The target is a nonstructural protein, possibly a single domain of it: MKVCYYSIKDNVSGHFGPLVSAINDDVAKREIRSLVSLPDSPFSKYPADYDLYYLGELNDETGTFESDVSFICSLVTVKPLEVIKFEKSDVSDTVQQ

The starting antibody Fv, numbered sequentially along each chain: VH: EVKLHQSGAELVNPGASVKISCKAPGYNITWFFVEWVKQRPGHGLEWIGEIDPLYGQTNYNEKFKDKATFTADTSSNTAYMQLSSLTSDDSAVYYCAKEDFDYWGQGTTVTVSS VL: DIELTQSPSSMYASLGERVTITCKASQDVYFSLNWFQQKPGKSPKTLIYHAAKLMDGVPSRFSGSGSGQDYSLIISSLEFEDMGIYYCLQDAFKPATFGGGTKLELK

The predicted pose of the binder on its target:
């Protein structure tokens, strides 16, 4: 299997944030939708300052990582979710920036 | 390479309804929003709206909110668009597309008899 | 709604010629601009997504460029199979909107 890795780049600082893993770009964008949907998140307040990048993929059978840093989208263009699924009490433990 | 397959052409009477299906074989339709687009000769392309099949969230173009209804069935990996109260202005080719419009369905022609 | 102004609306070009089609958005669309081709009676086929990314299976003679409000589709050397109608579309903001199309015909 291959696991894809992503990061949100803060264009003001120039730094890439924590790794996010997903099976593909579509699922990665879905994860980011949760972040832009939180009203106090910097991603919802200043989405133009942040870009989503693909960083590479890990082959979990061989341990090989193939890096390929490429732009995915501005967070301005990420569709916010109108309803955050279920209780927020457990979301902060599973979602890291 | 996502392949989207739509249901076949429809010939319907004015005032009737039609339901168009869009399947994503080999992919999980809950990974992305499904987009719906109308194309008529001489009128270009118009975005009808979209559905998130995972949560059932819908976003409708205001022009179509009283015309189109989106649903999805995750167990059959299928998104649907129902068009109601059909008139001749609804005769068109309708497309589904994957979010970001990188992949399109083959289209479904709806013909409303006069 | 974001208006996409596509130029030219139609053109004639010779085989081997470099073709440029432009799309101007009424506001910044943050690279969320696609180019697709449609042949008569056929469904849309996306060529370029996110302004400059080439879809798999699309010939390398196609390229996209641009940022902000101004985007271009370039065919470096026109081939007979490239005849058809080309559209831009933006999906940065709702509703998604489409350019008026550019009909490309052989001279």
């Amino acid at each position: 299997m291959k696991v894809c890795y992503y990061s949100i780049k803060d264009n003001v600082s120039g730094h890439f944030g924590p790794l996010v893993s997903a099976i593909n770009d579509d699922v990665a964008k879905r994860e980011i939708r949760s972040l832009v949907s939180l009203p106090d998140s910097p991603f919802s307040k200043y989405p133009a300052d942040y870009d989503l990048y693909y960083l590479g993929e890990l082959n979990d059978e061989t341990g090989t990582f193939e890096s390929d840093v490429s732009f995915i989208c501005s967070l301005v263009t990420v569709k916010p979710l109108e309803v955050i699924k279920f209780e927020k009490s457990d979301v902060s433990d599973t979602v890291q920036q | 390479e996502v392949k989207l397959h739509q249901s076949g052409a429809e010939l319907v009477n004015p005032g009737a309804s039609v339901k168009i299906s869009c399947k994503a074989p080999g992919y999980n339709i809950t990974w992305f929003f499904v987009e719906w687009v109308k194309q008529r000769p001489g009128h270009g392309l118009e975005w009808i709206g979209e559905i998130d099949p995972l949560y059932g969230q819908t976003n409708y173009n205001e022009k179509f909110k009283d015309k189109a209804t989106f649903t999805a069935d995750t167990s059959s990996n299928t998104a649907y668009m129902q068009l109601s109260s059909l008139t001749s202005d609804d005769s068109a080719v309708y497309y589904c597309a994957k979010e970001d419009f990188d992949y399109w369905g083959q289209g479904t022609t709806v013909t409303v008899s006069s | 709604d974001i208006e996409l102004t596509q130029s030219p609306s139609s053109m004639y070009a010779s085989l081997g010629e470099r073709v440029t089609i432009t799309c101007k958005a009424s506001q910044d669309v943050y690279f969320s601009l696609n180019w697709f081709q449609q042949k008569p009676g056929k469904s849309p086929k996306t060529l370029i997504y996110h302004a400059a990314k080439l879809m798999d299976g699309v010939p390398s003679r196609f390229s996209g460029s641009g940022s902000g409000q101004d985007y271009s589709l370039i065919i470096s050397s026109l081939e007979f199979e490239d005849m058809g109608i080309y559209y831009c579309l933006q999906d940065a903001f709702k509703p998604a909107t489409f350019g008026g199309g550019t009909k490309l015909e052989l001279k």

All structures and effects below are model predictions, and none has been tested experimentally.

## Design 1

Light-chain S32L+H50E ranks far worse than the starting design, our initial baseline. Light-chain His50 originally hydrogen-bonds to the backbone of target Ile72, while Ser32 grazes target Thr77. The variant cannot be placed reliably, so crowding by leucine or a poorly accommodated glutamate charge are only guesses.

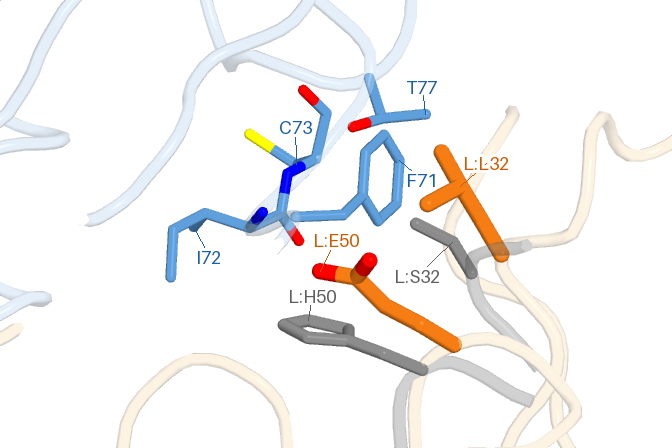
Light-chain S32L+H50E overlaid on the baseline pose near target Phe71, Ile72 and Thr77, with old side chains gray, new ones orange and target residues blue. These views use one predicted model apiece and draw its polar contacts as dashes; some don't hold up in repeat predictions, and the text doesn't count them.

## Design 2

Heavy-chain F32Y+K98Q with light-chain A92P is predicted to be strongly deleterious. In the baseline, heavy-chain Phe32 rests against target Asp26, and heavy-chain Lys98 forms a salt bridge with it. Glutamine cannot supply that charge, and proline may distort the light-chain loop, but there is no dependable pose to check either idea.

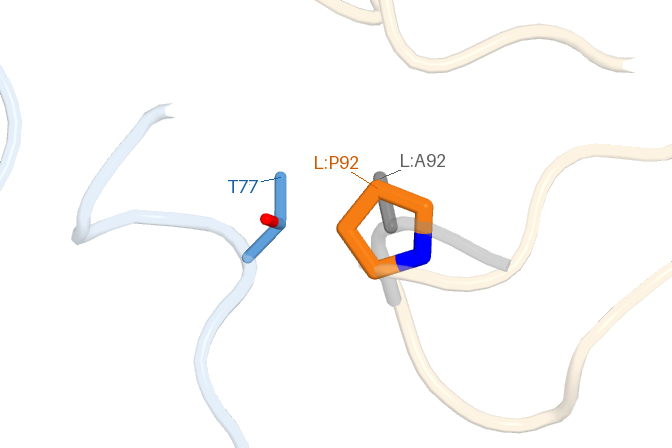
Light-chain A92P overlaid on the baseline pose beside target Thr77.

## Design 3

For heavy-chain F33Q with light-chain Y30S, the predicted effect is negative. The glutamine keeps phenylalanine's contact with target Arg33 but exchanges Lys79 for Leu81. Serine seems too small to reproduce tyrosine's packing against target Ser74 and Val76. The binder shifts, and heavy-chain Glu35 and Glu50 lose their salt bridges to target Lys79.

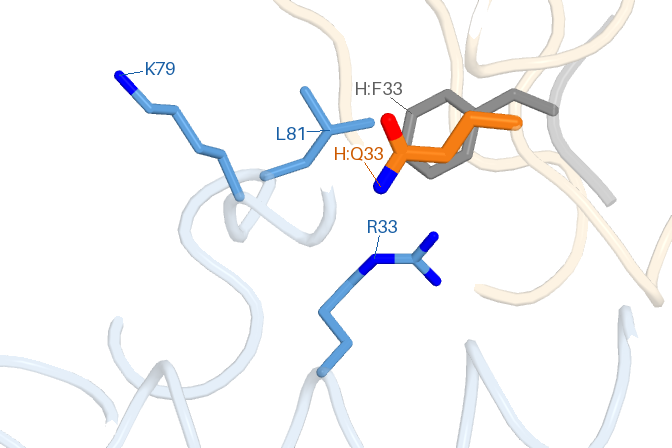
Heavy-chain F33Q with target Arg33, Lys79 and Leu81.

## Design 4

Heavy-chain D52M with light-chain K94Q is expected to reduce affinity. Methionine lies against target Arg33 and Leu81 but gives up aspartate's salt bridge to target Arg30, which also loses its hydrogen bond to the heavy-chain Thr30 backbone. Light-chain position 94 only brushes target Lys79 either way, so the heavy-chain replacement seems the likelier cause.

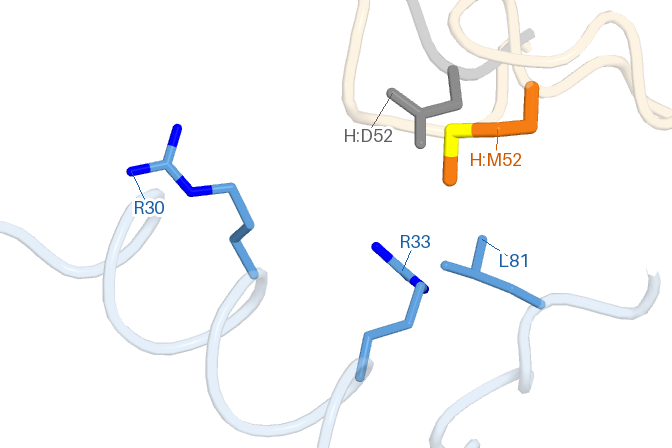
Heavy-chain D52M among target Arg30, Arg33 and Leu81.

## Design 5

Heavy-chain N59A with light-chain F31K+K94Y ranks better and becomes the baseline. Light-chain Tyr94 packs against target Lys79, which the old lysine hardly reached; an aromatic ring plausibly suits that neighbor better than another positive charge. Light-chain Lys31 retains the contact with target Phe71, and heavy-chain Ala59 gives up only a glancing one with target Glu82.

Elsewhere, the light chain gains packing against target Phe71, Ile72 and Thr77, while heavy-chain contacts with target Lys79 recede. No single replacement can take the credit.

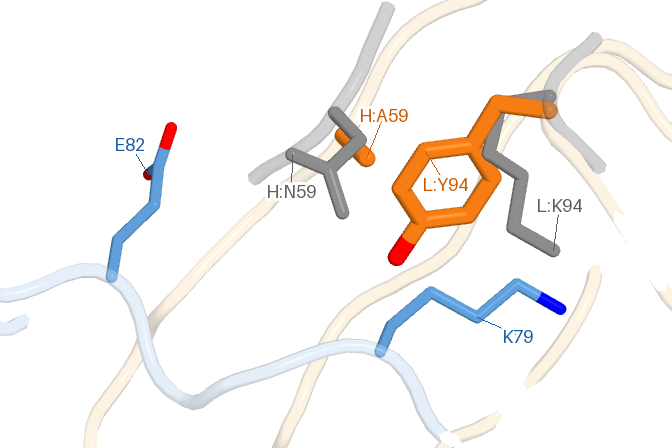
Light-chain K94Y and heavy-chain N59A with target Lys79 and Glu82.

## Design 6

With heavy-chain W31D+Y55E, the antibody is less likely to bind, by the model. Tryptophan covers target Ile23 and Val27, whereas aspartate reaches only Val27. The new glutamate loses tyrosine's faint contact with target Arg30 rather than pairing with it. The salt bridge from heavy-chain Glu99 to target Arg33 also disappears.

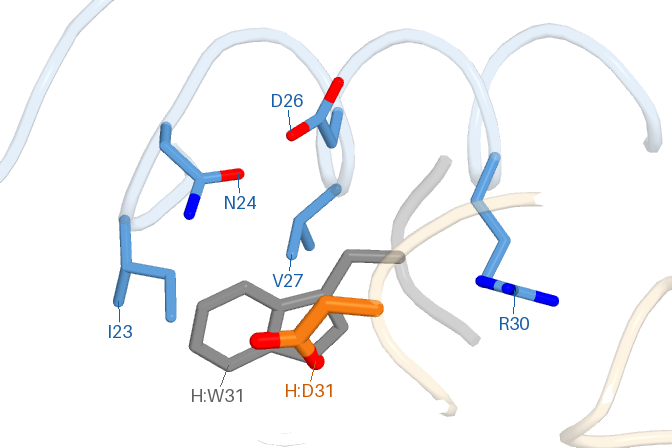
Heavy-chain W31D near target Ile23, Asp26 and Val27.

## Design 7

Heavy-chain W31G with light-chain D91Y is predicted to be about neutral, so the baseline stays. Glycine abandons the packing against target Ile23 and Val27, and light-chain position 91 loses its backbone hydrogen bond to target Lys79. Target Arg33 switches from heavy-chain Glu99 to heavy-chain Asp52 and Gln57, which may compensate. The tryptophan appears dispensable despite its size.

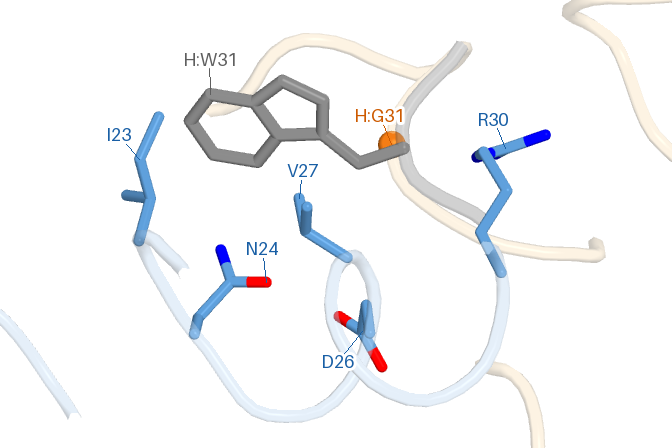
Heavy-chain W31G near target Ile23, Val27 and Arg30.

## Design 8

The predicted effect of heavy-chain L54I with light-chain Y30R is strongly negative. Light-chain Tyr30 spans target Ser74, Val76 and Thr77, but arginine merely skims Val76. Isoleucine, which branches closer to the backbone than leucine, loses most of the contact with target Arg30. The binder moves, and light-chain contacts with target Phe71 and Ile72 are lost too.

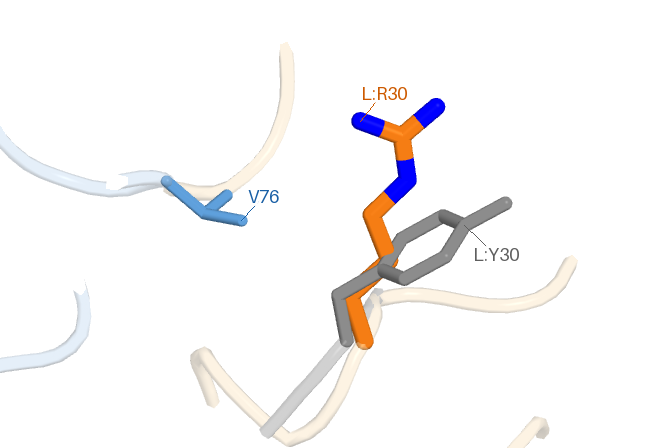
Light-chain Y30R near target Val76, with the old binder overlaid on the new pose.

## Design 9

Light-chain A92H+F93Q ranks much worse. The baseline alanine sits against target Thr77, and its backbone hydrogen-bonds to target Lys79. Histidine does neither, and glutamine loses phenylalanine's marginal contacts as the pose changes. Together with the proline design, this suggests that light-chain position 92 needs a small residue with an ordinary backbone.

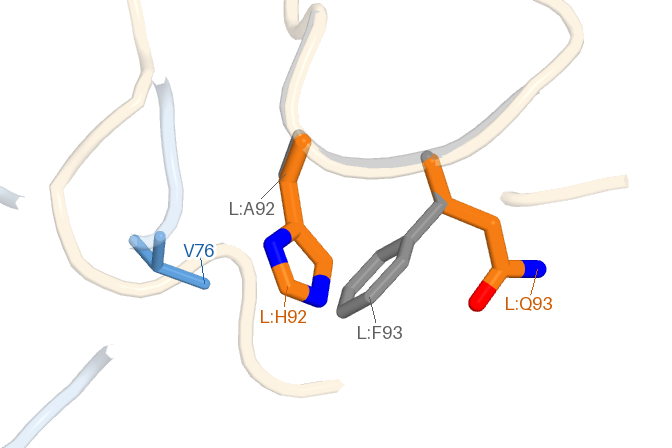
Light-chain A92H+F93Q near target Val76, with the old binder overlaid on the new pose.

## Design 10

Light-chain S32A+H50I is expected to enhance affinity and is carried forward. Alanine trades serine's hydrogen bond to target Thr77 for packing. Isoleucine keeps histidine's contacts with target Phe71 and Ile72, without the backbone hydrogen bond.

This patch may prefer compact nonpolar groups, which cost less to strip of water. Design 1 puts leucine and glutamate at these same positions, so side-chain size and polarity probably matter.

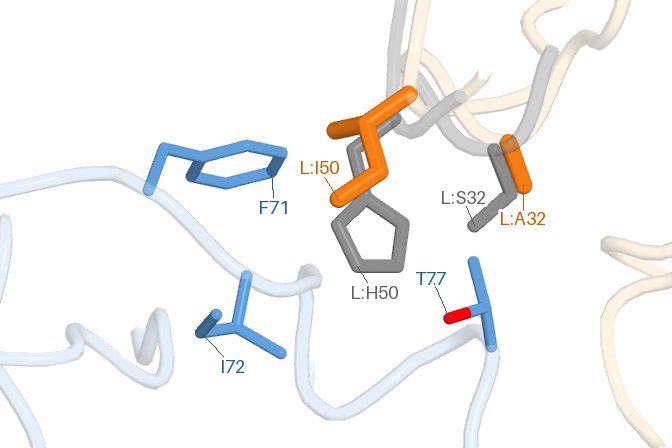
Light-chain S32A+H50I with target Phe71, Ile72 and Thr77.

## Design 11

Heavy-chain D52N with light-chain Y30I+Y94T is far less likely to bind, by the model. Neutral asparagine loses the salt bridge to target Arg30. Isoleucine holds target Val76 but not Ser74 or Thr77, and threonine lets go of target Lys79. Heavy-chain Glu35 and Glu50 pair with that lysine in a shifted pose, apparently without making up the loss.

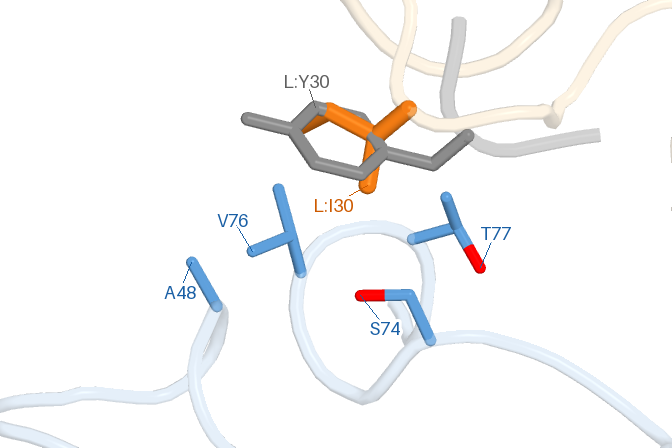
Light-chain Y30I with target Ser74, Val76 and Thr77.

## Design 12

Heavy-chain F32Q+Y55E is predicted to be deleterious. Glutamine still lies against target Asp26, while glutamate loses tyrosine's slight contacts with target Arg30 and Leu81. The cost may be indirect: heavy-chain Asp100 now sits near the like-charged target Asp26, and light-chain Asp91 loses its backbone hydrogen bond to target Lys79.

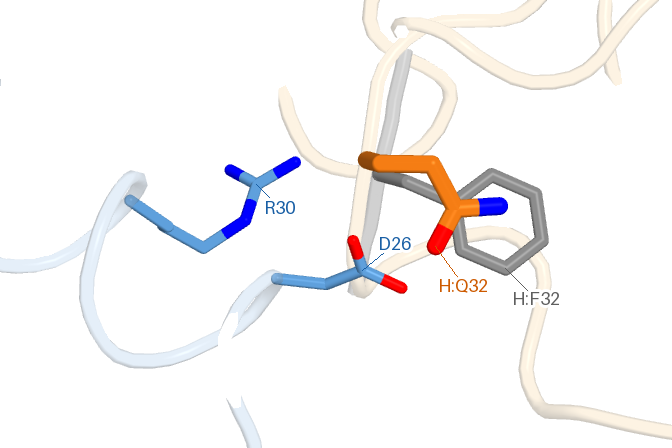
Heavy-chain F32Q beside target Asp26 and Arg30.

## Design 13

For heavy-chain W31M with light-chain L33F, the predicted effect is positive, and both replacements join the baseline. Methionine gives up the packing against target Ile23 and Val27 and only grazes Asn24, Asp26 and Arg30. Heavy-chain Tyr27 loses hydrogen bonds to target Asn24 and Asp26, and light-chain position 33 has no stable target contact before or after. The contacts do not explain this gain.

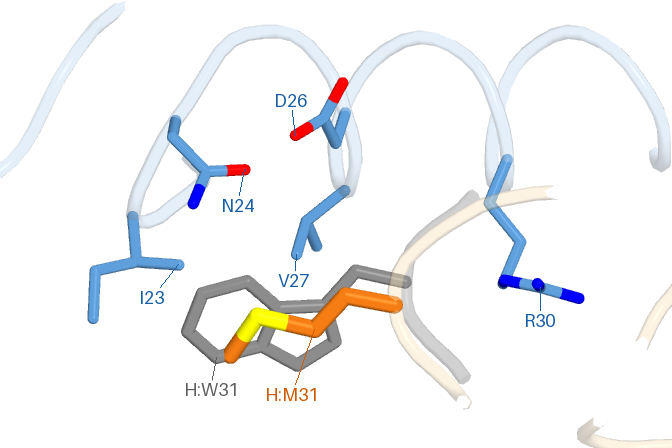
Heavy-chain W31M near target Ile23, Asn24, Asp26, Val27 and Arg30.

## Design 14

Heavy-chain T30E+Y55H with light-chain F93W ranks worse. Glutamate keeps the backbone hydrogen bond to target Arg30, histidine stays as peripheral as tyrosine, and tryptophan meets target Val76 as phenylalanine does. Heavy-chain Phe32 comes away from target Asp26, but little else accounts for the decline.

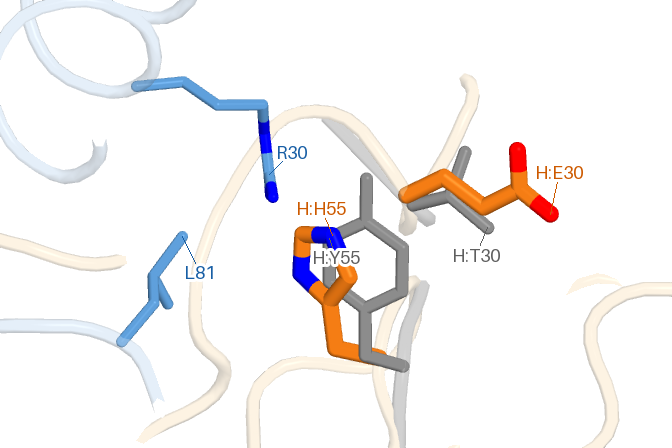
Heavy-chain T30E+Y55H near target Arg30 and Leu81, with the old binder overlaid on the new pose.

## Design 15

Heavy-chain Y27H with light-chain D91K+F93W is expected to reduce affinity. The new lysine loses aspartate's backbone hydrogen bond to target Lys79, perhaps because the two positive charges avoid each other. Light-chain Tyr30 and Ala92 also stop packing against target Thr77. The tryptophan retains the contact with target Val76, and heavy-chain position 27 remains unengaged.

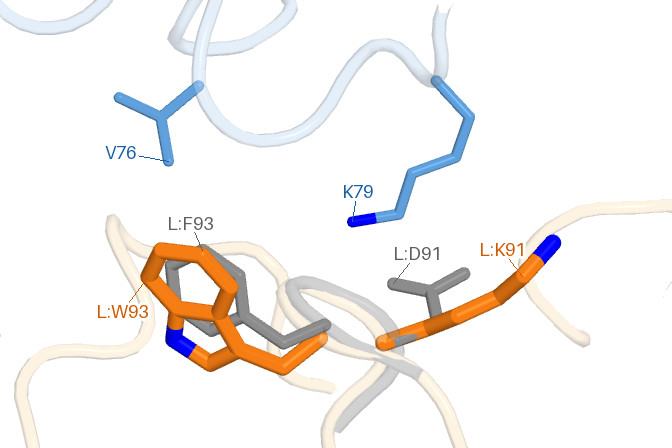
Light-chain D91K+F93W with target Val76 and Lys79.

## Design 16

Heavy-chain D52Y with light-chain Y94D ranks about level with the baseline and is not kept. Heavy-chain Tyr52 leans on target Arg33, and target Arg30 loses its salt bridge along with contacts from heavy-chain Thr30 and Leu54. Light-chain Asp94 replaces packing against target Lys79 with a salt bridge, and heavy-chain Tyr27 regains its hydrogen bonds. These gains may offset the losses.

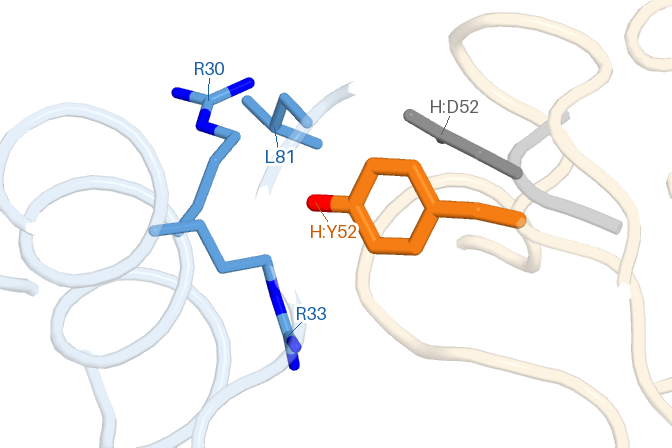
Heavy-chain D52Y among target Arg30, Arg33 and Leu81.

## Design 17

Heavy-chain Y55R with light-chain K53L has a negative predicted effect. Where tyrosine only brushes target Arg30, arginine brings a like charge close. Leucine cannot make lysine's hydrogen bonds to target Ser70 and the Phe71 backbone. Either could outweigh a new salt bridge between light-chain Asp91 and target Lys79.

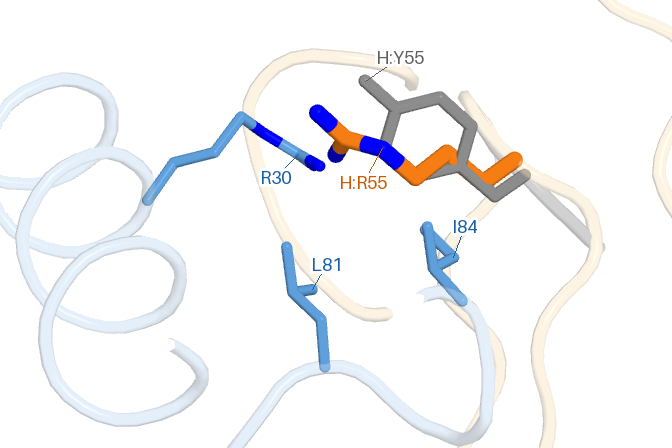
Heavy-chain Y55R near target Arg30, Leu81 and Ile84.

## Design 18

Heavy-chain E99N with light-chain V29R+Y30L is predicted to be highly deleterious. Asparagine loses the salt bridge to target Arg33, leucine keeps none of tyrosine's packing across target Ser74, Val76 and Thr77, and arginine makes no lasting contact where valine grazes Thr77. The binder shifts and light-chain Ile50 leaves target Phe71 and Ile72, plausibly because both chains lose an anchor.

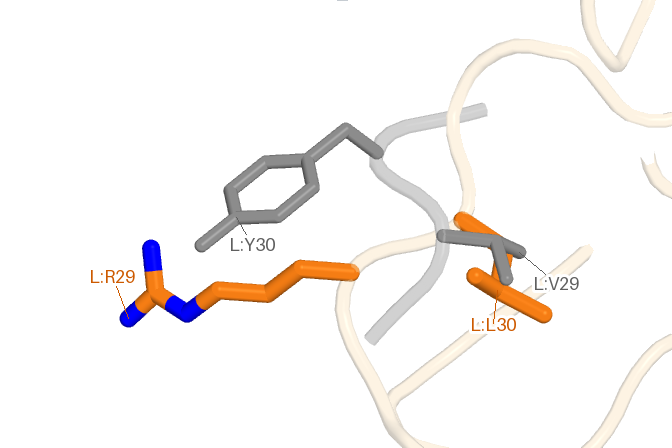
Light-chain V29R+Y30L, with the old binder overlaid on the new pose and no target residue close enough to draw.

## What the predictions favor

Design 13 is the best overall, ranking far better than the start with a confidently predicted interface. It carries heavy-chain W31M+N59A and light-chain F31K+S32A+L33F+H50I+K94Y.

Its sequence: VH: EVKLHQSGAELVNPGASVKISCKAPGYNITMFFVEWVKQRPGHGLEWIGEIDPLYGQTAYNEKFKDKATFTADTSSNTAYMQLSSLTSDDSAVYYCAKEDFDYWGQGTTVTVSS VL: DIELTQSPSSMYASLGERVTITCKASQDVYKAFNWFQQKPGKSPKTLIYIAAKLMDGVPSRFSGSGSGQDYSLIISSLEFEDMGIYYCLQDAFYPATFGGGTKLELK

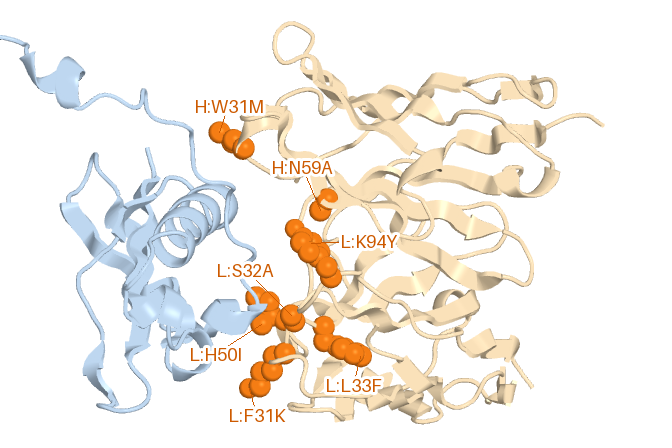
The final complex, with the target pale blue, the binder pale orange and side chains that differ from the start as orange spheres.

Because every design combines replacements, preferences at single positions are inferences. On the heavy chain, the predictions favor charges complementary to the target's helix: Lys98 for target Asp26, Asp100 for target Lys29, Asp52 for target Arg30 and Glu99 for target Arg33. Heavy-chain Phe32, Phe33 and Leu54 add nonpolar packing. Heavy-chain position 31 does not need tryptophan, and position 52 tolerates tyrosine in one combination.

On the light chain, they favor close packing: Tyr30 across target Ser74, Val76 and Thr77, small alanines at 32 and 92 against target Thr77, Ile50 against target Phe71 and Ile72, and Phe93 against target Val76. Light-chain Lys53 donates hydrogen bonds to the target's strand. Target Lys79 is well served by tyrosine, or possibly aspartate, at light-chain position 94.

The predictions argue against replacing light-chain Tyr30 or heavy-chain Tyr55, enlarging light-chain Ala92, removing salt bridges to the helix without compensation, and placing positive charge beside target Arg30 or Lys79.